Engineer: The target is the Retrotransposon Copia-like N-terminal domain-containing protein from Trametes: MAQSLDFPEMLLWPDYMHLLGHSNWSGWKRRIRLVCETRGLLAHLDGSTPRPMQSAAHAAQVEVWKRNDSWLRFLLAWNIANKVDISVEGIPAADIWHQLLVKYDRI

The starting nanobody, numbered sequentially along its chain, is: QVQLQESGGGLVQAGGSLRLSCKASGIIFRGYGLTWYRQAPGKERELVALITPGSRTVTVDSVKGRFTISRDNVQNTVYLEMNNLKPEDTAVYYCNAIDRRTGPQYWGQGTQVTVSS

Structure prediction before any mutation:
Amino acid sequence: MAQSLDFPEMLLWPDYMHLLGHSNWSGWKRRIRLVCETRGLLAHLDGSTPRPMQSAAHAAQVEVWKRNDSWLRFLLAWNIANKVDISVEGIPAADIWHQLLVKYDRI
Amino acid sequence: QVQLQESGGGLVQAGGSLRLSCKASGIIFRGYGLTWYRQAPGKERELVALITPGSRTVTVDSVKGRFTISRDNVQNTVYLEMNNLKPEDTAVYYCNAIDRRTGPQYWGQGTQVTVSS
């Protein structure tokens, strides 16, 4: 299922709602997961929906996956404060999410 | 009174390069996220690249390694450097500015990029 390429204004959160670190991780994580659940993207976010093998037979599924991944990467990148030190460029959304889980979720 | 003015589009042969610019006025530019979108004939508008106020960038997979987004907060301008252009990059390119504090979005009028084979 392809996602719209526009972001609703309500998903471009103000600075005080951006991930700041451990202090607001649990609430921020919950909000991101709710957005993803509402849009059917939880499995994409957690890596359970891997990129399909690139082939002519799967070209449409690869394009849907790429659009969903780009949308999620946008969502994450916008809503993380500048001071949070993570890698986002060129990285699938699930890998960004994994970095955040390693950094904040296992304490 | 917010104005976004795109420039730098045009006709270029495959393998060529262009640099798009989007100059903003009427906003406190350094506080905005800047995004490039594109829309090819008969297709939906798609995200191309985003740069946050802190200069964190995201580029879509289809242009990875070929396009680079950057910003100049002194000149209130966001750029899209496009290299190794392909015919499938032919589209109208739109600049979008997003106030990350309040959420309003502003759009430019678009600039045409045409890549011939």
């Amino acid at each position: 299922m392809a996602q719209s390429l526009d972001f609703p204004e309500m998903l471009l959160w103000p600075d005080y709602m951006h991930l700041l670190g451990h202090s607001n991780w649990s609430g921020w994580k919950r909000r991101i997961r709710l957005v993803c659940e509402t849009r059917g993207l939880l499995a994409h976010l957690d890596g359970s929906t891997p990129r399909p093998m690139q082939s002519a037979a799967h070209a449409a599924q690869v394009e849907v996956w790429k659009r969903n991944d780009s949308w999620l990467r946008f969502l994450l990148a916008w809503n993380i404060a500048n001071k949070v030190d993570i890698s986002v460029e060129g990285i699938p959304a699930a890998d960004i999410w994994h970095q955040l889980l390693v950094k904040y979720d296992r304490i | 009174q917010v104005q976004l003015q795109e420039s730098g589009g045009g006709l270029v042969q495959a393998g060529g390069s262009l640099r798009l610019s989007c100059k903003a006025s009427g906003i406190i530019f350094r506080g905005y996220g800047l995004t490039w979108y594109r829309q090819a004939p008969g297709k939906e508008r798609e995200l191309v690249a985003l740069i946050t106020p802190g200069s964190r960038t995201v580029t879509v997979d289809s242009v990875k390694g070929r396009f680079t987004i950057s910003r100049d907060n002194v000149q209130n301008t966001v750029y899209l450097e496009m290299n190794n252009l392909k015919p499938e990059d032919t589209a109208v390119y739109y600049c979008n500015a997003i106030d990350r504090r309040t959420g309003p979005q502003y759009w430019g009028q678009g600039t045409q990029v045409t890549v011939s084979s």

Analyst: Every structure and binding outcome here comes from computation, not from experiment.

Engineer: The first step puts asparagine in place of the binder's Gly33, in CDR1. Is that positive, negative or null for affinity?

Analyst: Positive, by prediction, so it becomes the running best. Glycine only grazes target Trp78, whereas asparagine has a side chain to rest against it. Binder Glu44, Leu47 and Asp61 also gain hydrogen bonds, while Arg100 and Gln105 lose contacts, so the benefit may not be local.

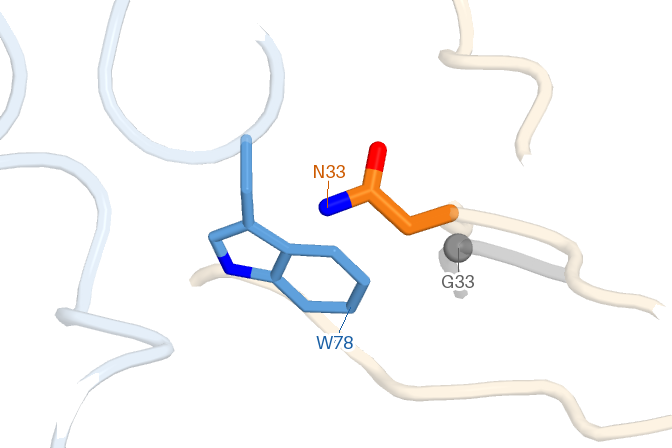
Asparagine in place of Gly33 near Trp78, with the old side chain gray, the new one orange and target residues blue. Each close-up shows one of several predicted models, with close polar atoms joined by dashes; the text counts only contacts that most of the models share.

Engineer: Could glutamate in place of Pro104, in CDR3, weaken the interaction?

Analyst: Yes, it likely weakens it greatly, and the running best stays. Proline has no steady contact with the target, and the mutant cannot be placed reliably, so contacts offer no explanation.

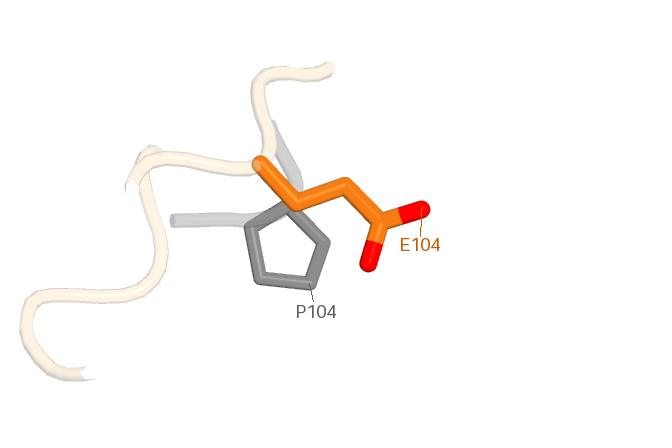
Glutamate in place of Pro104, with no target residue close enough to show.

Engineer: With tryptophan in place of Gly103, in CDR3, does the binder attach better?

Analyst: No, it is predicted to attach less well, so the mutation is dropped. Glycine hardly reaches target Glu9, while tryptophan lies against the target's Glu9, Leu12, Trp13 and Pro14. But binder Glu44 and Asp61 lose polar contacts, suggesting that the bulky ring shifts the rest of the interface.

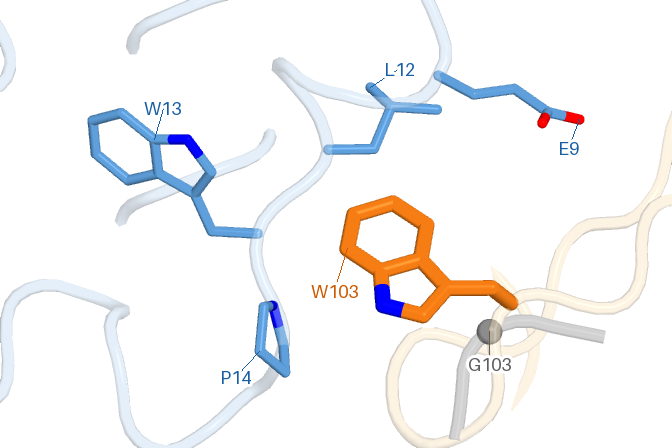
Tryptophan in place of Gly103, beside target Glu9, Leu12, Trp13 and Pro14.

Engineer: How does valine in place of Thr59, in CDR2, rate for affinity?

Analyst: Strongly negative, most likely, and threonine stays. Its backbone hydrogen-bonds to target Arg73, and in the starting design it also bonds to target Glu89. The valine mutant has no dependable pose. Valine is similar in shape but lacks the hydroxyl, which may be what matters.

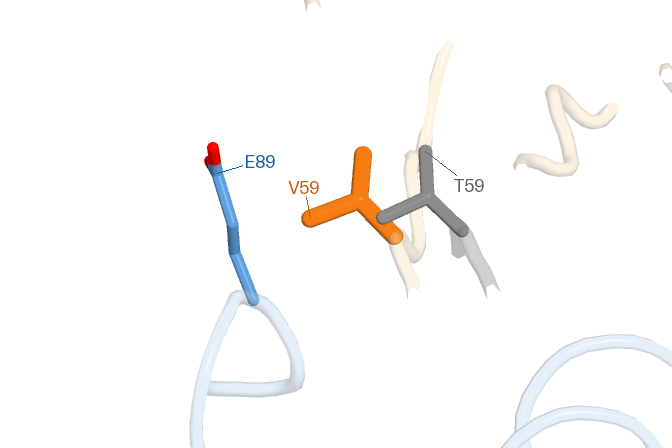
Valine in place of Thr59, near target Glu89.

Engineer: Could glutamine in place of Asn33, together with threonine in place of Gly54 in CDR2, weaken binding?

Analyst: Yes, a large loss is predicted, and neither is kept. Asn33 rests on target Trp78 and Gly54 skims target Asn82, but the double mutant finds no convincing position. Both mutations add bulk, and their effects cannot be separated.

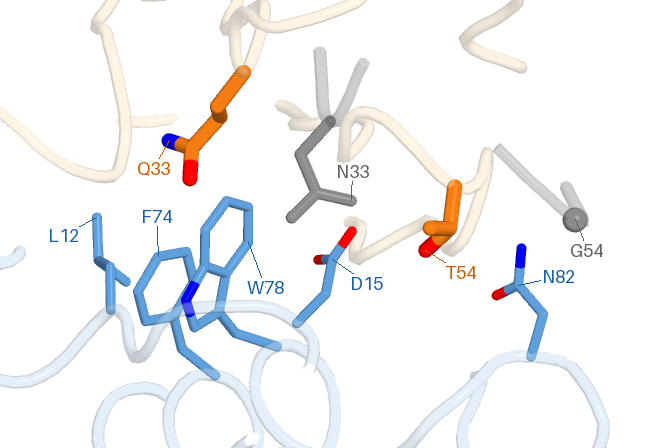
Glutamine in place of Asn33 and threonine in place of Gly54, with target Leu12, Asp15, Phe74, Trp78 and Asn82.

Engineer: Does tyrosine in place of Gln105, in CDR3, improve attachment?

Analyst: No, the modelled attachment is far weaker, so glutamine remains. It hydrogen-bonds to target Glu9, while the tyrosine version has no trustworthy pose. A rigid ring may be unable to stand in for the flexible amide.

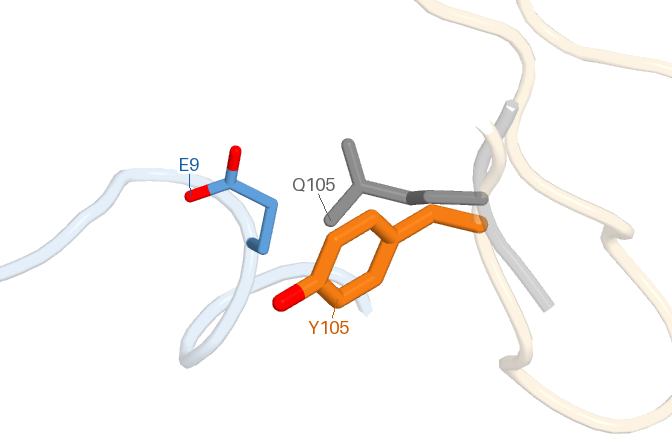
Tyrosine in place of Gln105, near target Glu9.

Engineer: Is valine in place of Gly103 positive, negative or null?

Analyst: Positive for predicted affinity, and it joins Asn33 in the running best. Both glycine and valine only brush target Glu9, so contacts do not explain the gain. A compact branched side chain might steady CDR3 without tryptophan's bulk.

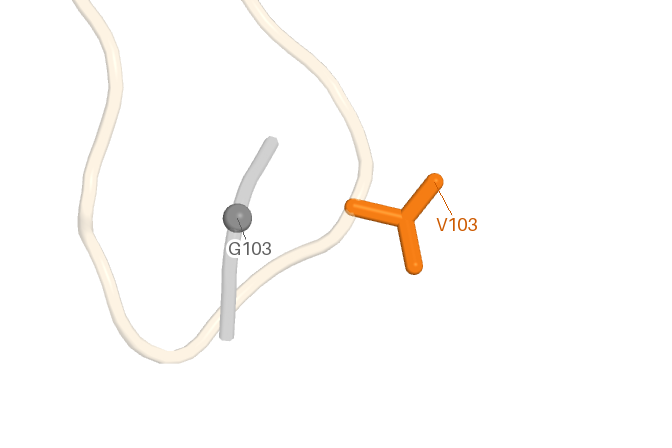
Valine in place of Gly103, with no target residue close enough to show.

Engineer: Could restoring glycine in place of Asn33 weaken the interaction?

Analyst: Yes, it likely does, so asparagine stays. The packing against target Trp78 fades, and hydrogen bonds disappear from binder Glu44 to target Ser4 and from binder Thr52 to target Asn82. A new one from binder Val58 to target Glu89 apparently does not compensate.

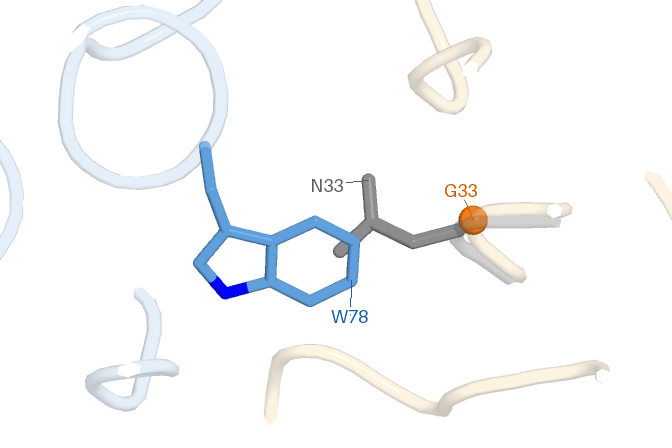
Glycine in place of Asn33, near target Trp78.

Engineer: Does the binder attach better with glycine in place of both Asn33 and Ser55, the latter in CDR2?

Analyst: No, it is expected to attach much less well, and both are discarded. Position 33 again nearly loses target Trp78, while position 55 makes no lasting contact either way. Binder Tyr37 and Leu47 gain packing, but Glu44 loses its bond to target Ser4 and Arg45 its salt bridge to target Asp6. The hold on the target's N-terminal loop may suffer.

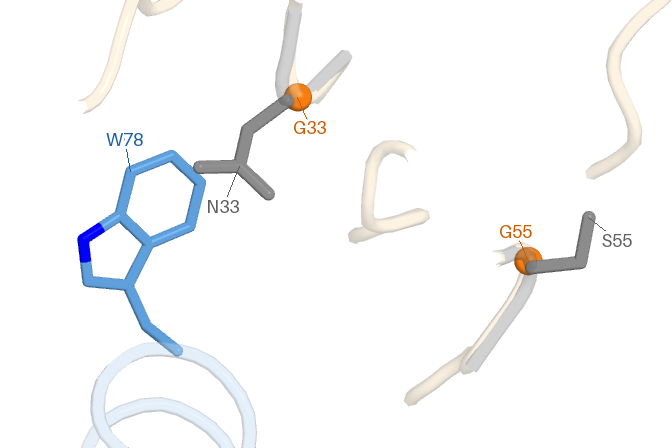
Glycine in place of Asn33 and Ser55, with target Trp78.

Engineer: How do you rate methionine in place of Leu34, in CDR1, combined with glutamate in place of Pro104?

Analyst: Strongly positive for computed affinity, and both enter the running best. Neither position touches the target steadily, before or after, and the only new contact is binder Pro53 against target Asn82. An indirect effect on loop shape is plausible. Glu104 fared badly earlier, but now has both Met34 and Val103 present, so no single mutation can take the credit.

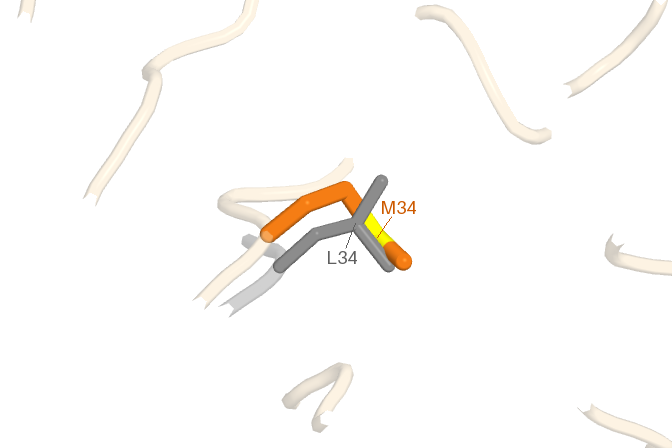
Methionine in place of Leu34, with no target residue close enough to show.

Engineer: Could glycine in place of Ser55, on its own, weaken binding?

Analyst: Unlikely; it should stay similar, and the running best keeps serine. Neither residue holds on to the target. Binder Pro53 loses its packing on target Asn82, which suggests that this contact matters little.

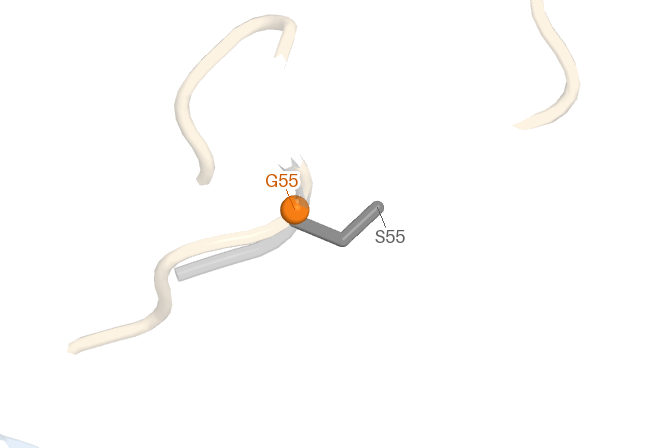
Glycine in place of Ser55, with no target residue close enough to show.

Engineer: Is attachment better with phenylalanine in place of Asn33?

Analyst: No, it is predicted to be far poorer, so this is set aside. The ring keeps the contact with target Trp78 and adds target His18, and binder Leu47 and Val103 gain packing too. However, binder Arg45 lets go of target Asp6, and binder Glu46 of target Leu5. A large group here may push the framework out of position.

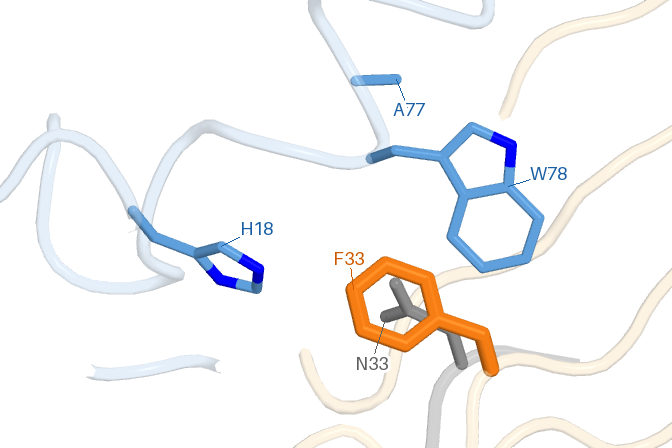
Phenylalanine in place of Asn33, with target His18, Ala77 and Trp78.

Engineer: Is leucine in place of Ile98, in CDR3, positive, negative or null for affinity?

Analyst: Negative, most likely, and isoleucine is retained. It sits against target Trp78, whereas leucine meets target Leu12 instead, and binder Leu47 picks up target Phe7. The two side chains are equally large and both hydrophobic, so branching probably decides the fit against the tryptophan.

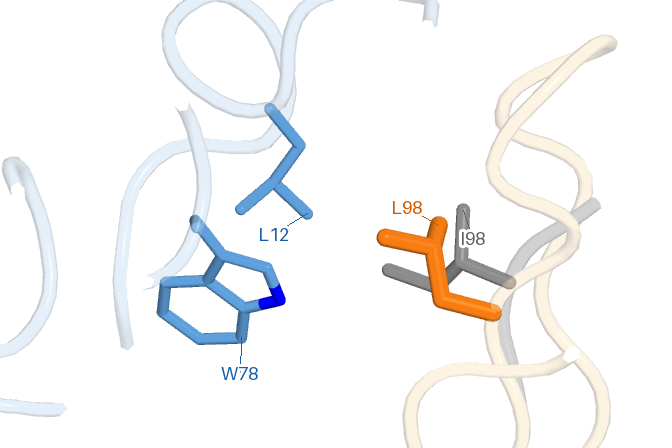
Leucine in place of Ile98, with target Leu12 and Trp78.

Engineer: Could isoleucine in place of both Arg56, in CDR2, and Val103 weaken the interaction?

Analyst: Yes, it likely weakens it sharply, and neither is carried forward. Arg56 lies along the target's Ala77 and Val88 and hydrogen-bonds to the backbone of its Ile80, Ala81 and Val84. Isoleucine cannot make those bonds and keeps only Val88. Position 103 now rests on target Pro14 with either residue, and binder Arg100 gains a bond to target His18. Losing arginine is the likelier cause, though it is not tested alone.

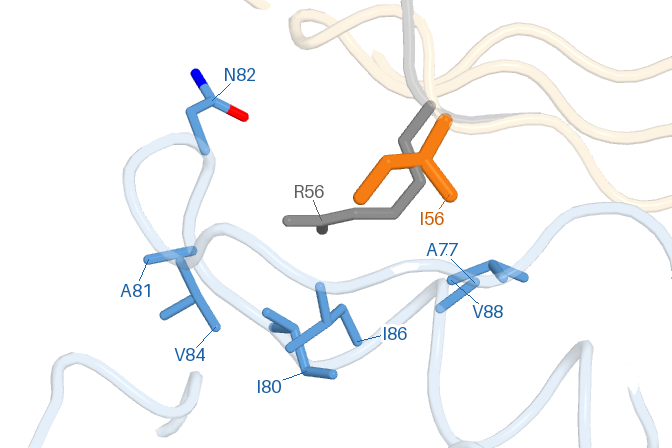
Isoleucine in place of Arg56, with target Ala77, Ile80, Ala81, Val84 and Val88.

Engineer: Does tyrosine in place of Gly54 make the binder attach better?

Analyst: No, predicted attachment is about as before, so glycine stays. Tyrosine turns a glancing touch on target Asn82 into packing, and binder Val58 gains a backbone hydrogen bond to target Glu89. There seems to be room for a ring, but little reward.

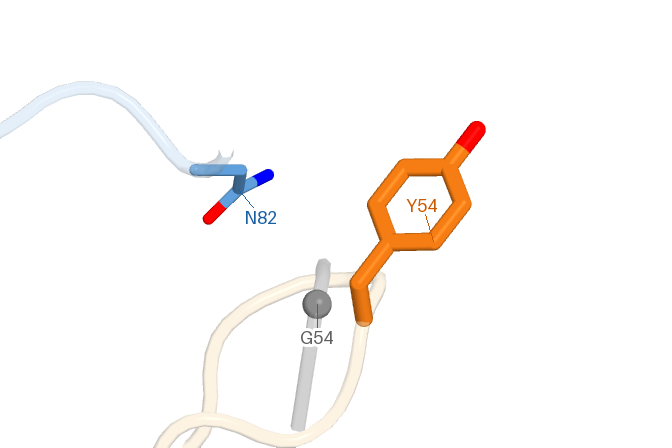
Tyrosine in place of Gly54, beside target Asn82.

Engineer: On the present running best, how does glycine in place of Asn33 rate?

Analyst: Positive for predicted affinity, and it becomes the running best. Contact with target Trp78 dwindles, and binder Leu50 and Pro53 lose some packing. In exchange, binder Tyr37 hydrogen-bonds to the backbone of target Phe7, and binder Arg56 to that of target Ala77. The same mutation lost before Met34 and Glu104 arrived, so the preference here appears to depend on the surrounding sequence.

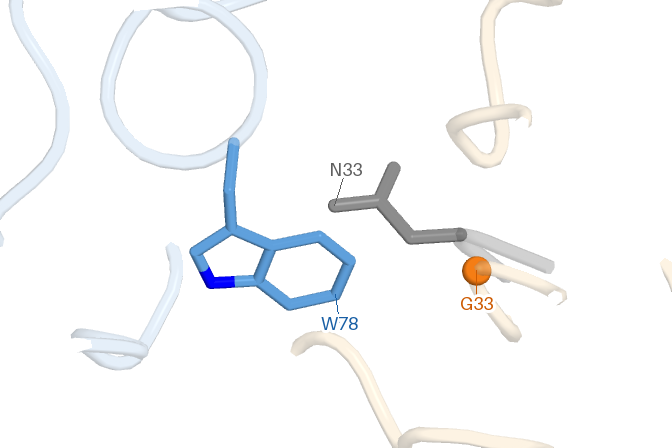
Glycine in place of Asn33, beside target Trp78.

Engineer: Could valine in place of Thr57, in CDR2, weaken binding?

Analyst: Yes, it is expected to, and threonine is kept. Its hydrogen bond to target Glu89 gives way to faint contact with that residue and target Val88, probably because a methyl cannot replace the hydroxyl. Binder Tyr37, Glu44 and Arg45 also lose contacts with the target's N-terminal loop.

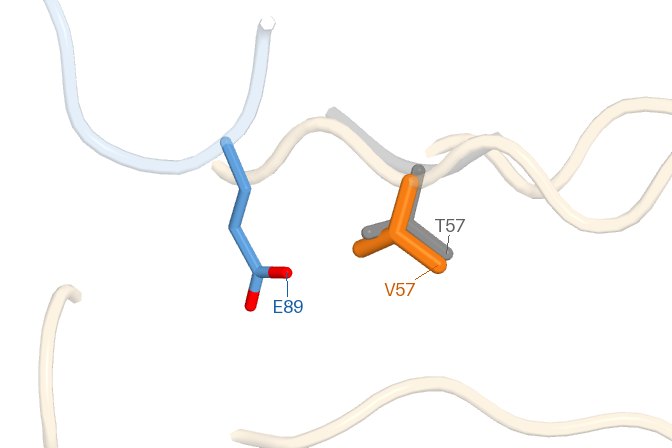
Valine in place of Thr57, near target Glu89.

Engineer: With glycine in place of Arg101, in CDR3, does the binder attach better?

Analyst: No, the prediction is about the same, and the running best stands. Either residue only skirts target Pro14 and Asp15, so this arginine's charge seems to add little, despite the nearby acid.

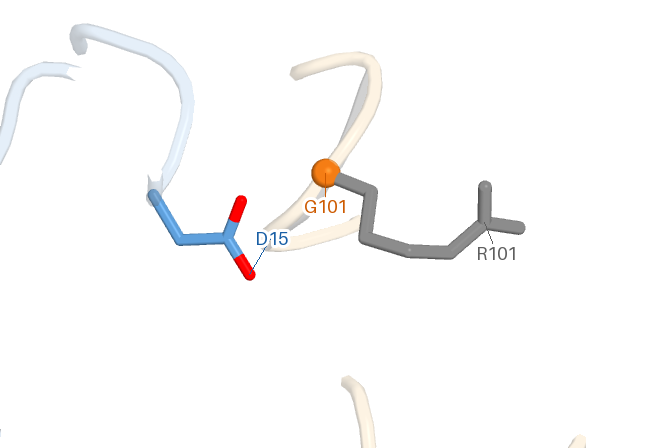
Glycine in place of Arg101, near target Asp15.

Engineer: Which design is best overall?

Analyst: The one with methionine in place of Leu34, valine in place of Gly103 and glutamate in place of Pro104, with position 33 back at glycine. It is predicted to bind far better than the start, with a confidently modelled interface: QVQLQESGGGLVQAGGSLRLSCKASGIIFRGYGMTWYRQAPGKERELVALITPGSRTVTVDSVKGRFTISRDNVQNTVYLEMNNLKPEDTAVYYCNAIDRRTVEQYWGQGTQVTVSS

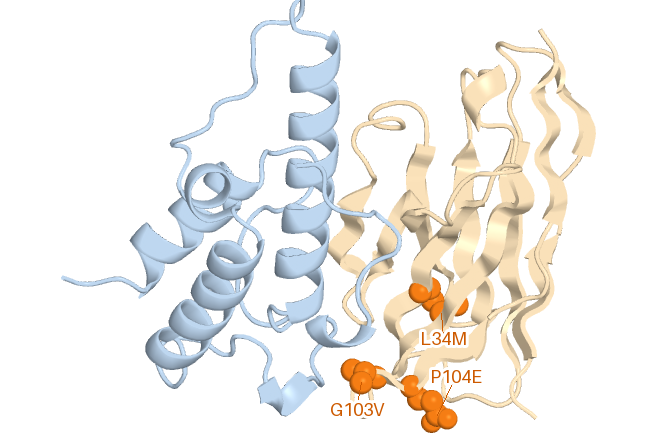
The final complex, with the target pale blue, the binder pale orange and side chains that differ from the start as orange spheres.

Engineer: What does this target want from a binder?

Analyst: The predictions favor polar anchors in CDR2: a long hydrogen-bond donor, Arg56, reaching the target backbone from Ala77 to Val84, Thr57 bonding to target Glu89, and Thr59 beside target Arg73. Hydrophobic binder residues Leu47, Leu50, Val58 and Val60 cover target Phe74, and Ile98 fits target Trp78.

The framework contributes too. Binder Tyr37 and Glu44 through Leu47 hold the target's N-terminal loop, with Arg45 paired to target Asp6. Further salt bridges link binder Glu46, Asp61 and Arg100 to target Arg67, Arg51 and Asp15, respectively.

The predictions also favor a small residue at binder position 33, compact valine at 103 against target Trp13 and Pro14, and Met34 with Glu104 as a pair. Binder positions 54, 55 and 101 tolerate the single mutations tried. Avoid aromatic rings at 33, 103 and 105, leucine at 98, and nonpolar replacements for the CDR2 anchors. Extra local packing tends not to pay when the framework loses its polar contacts.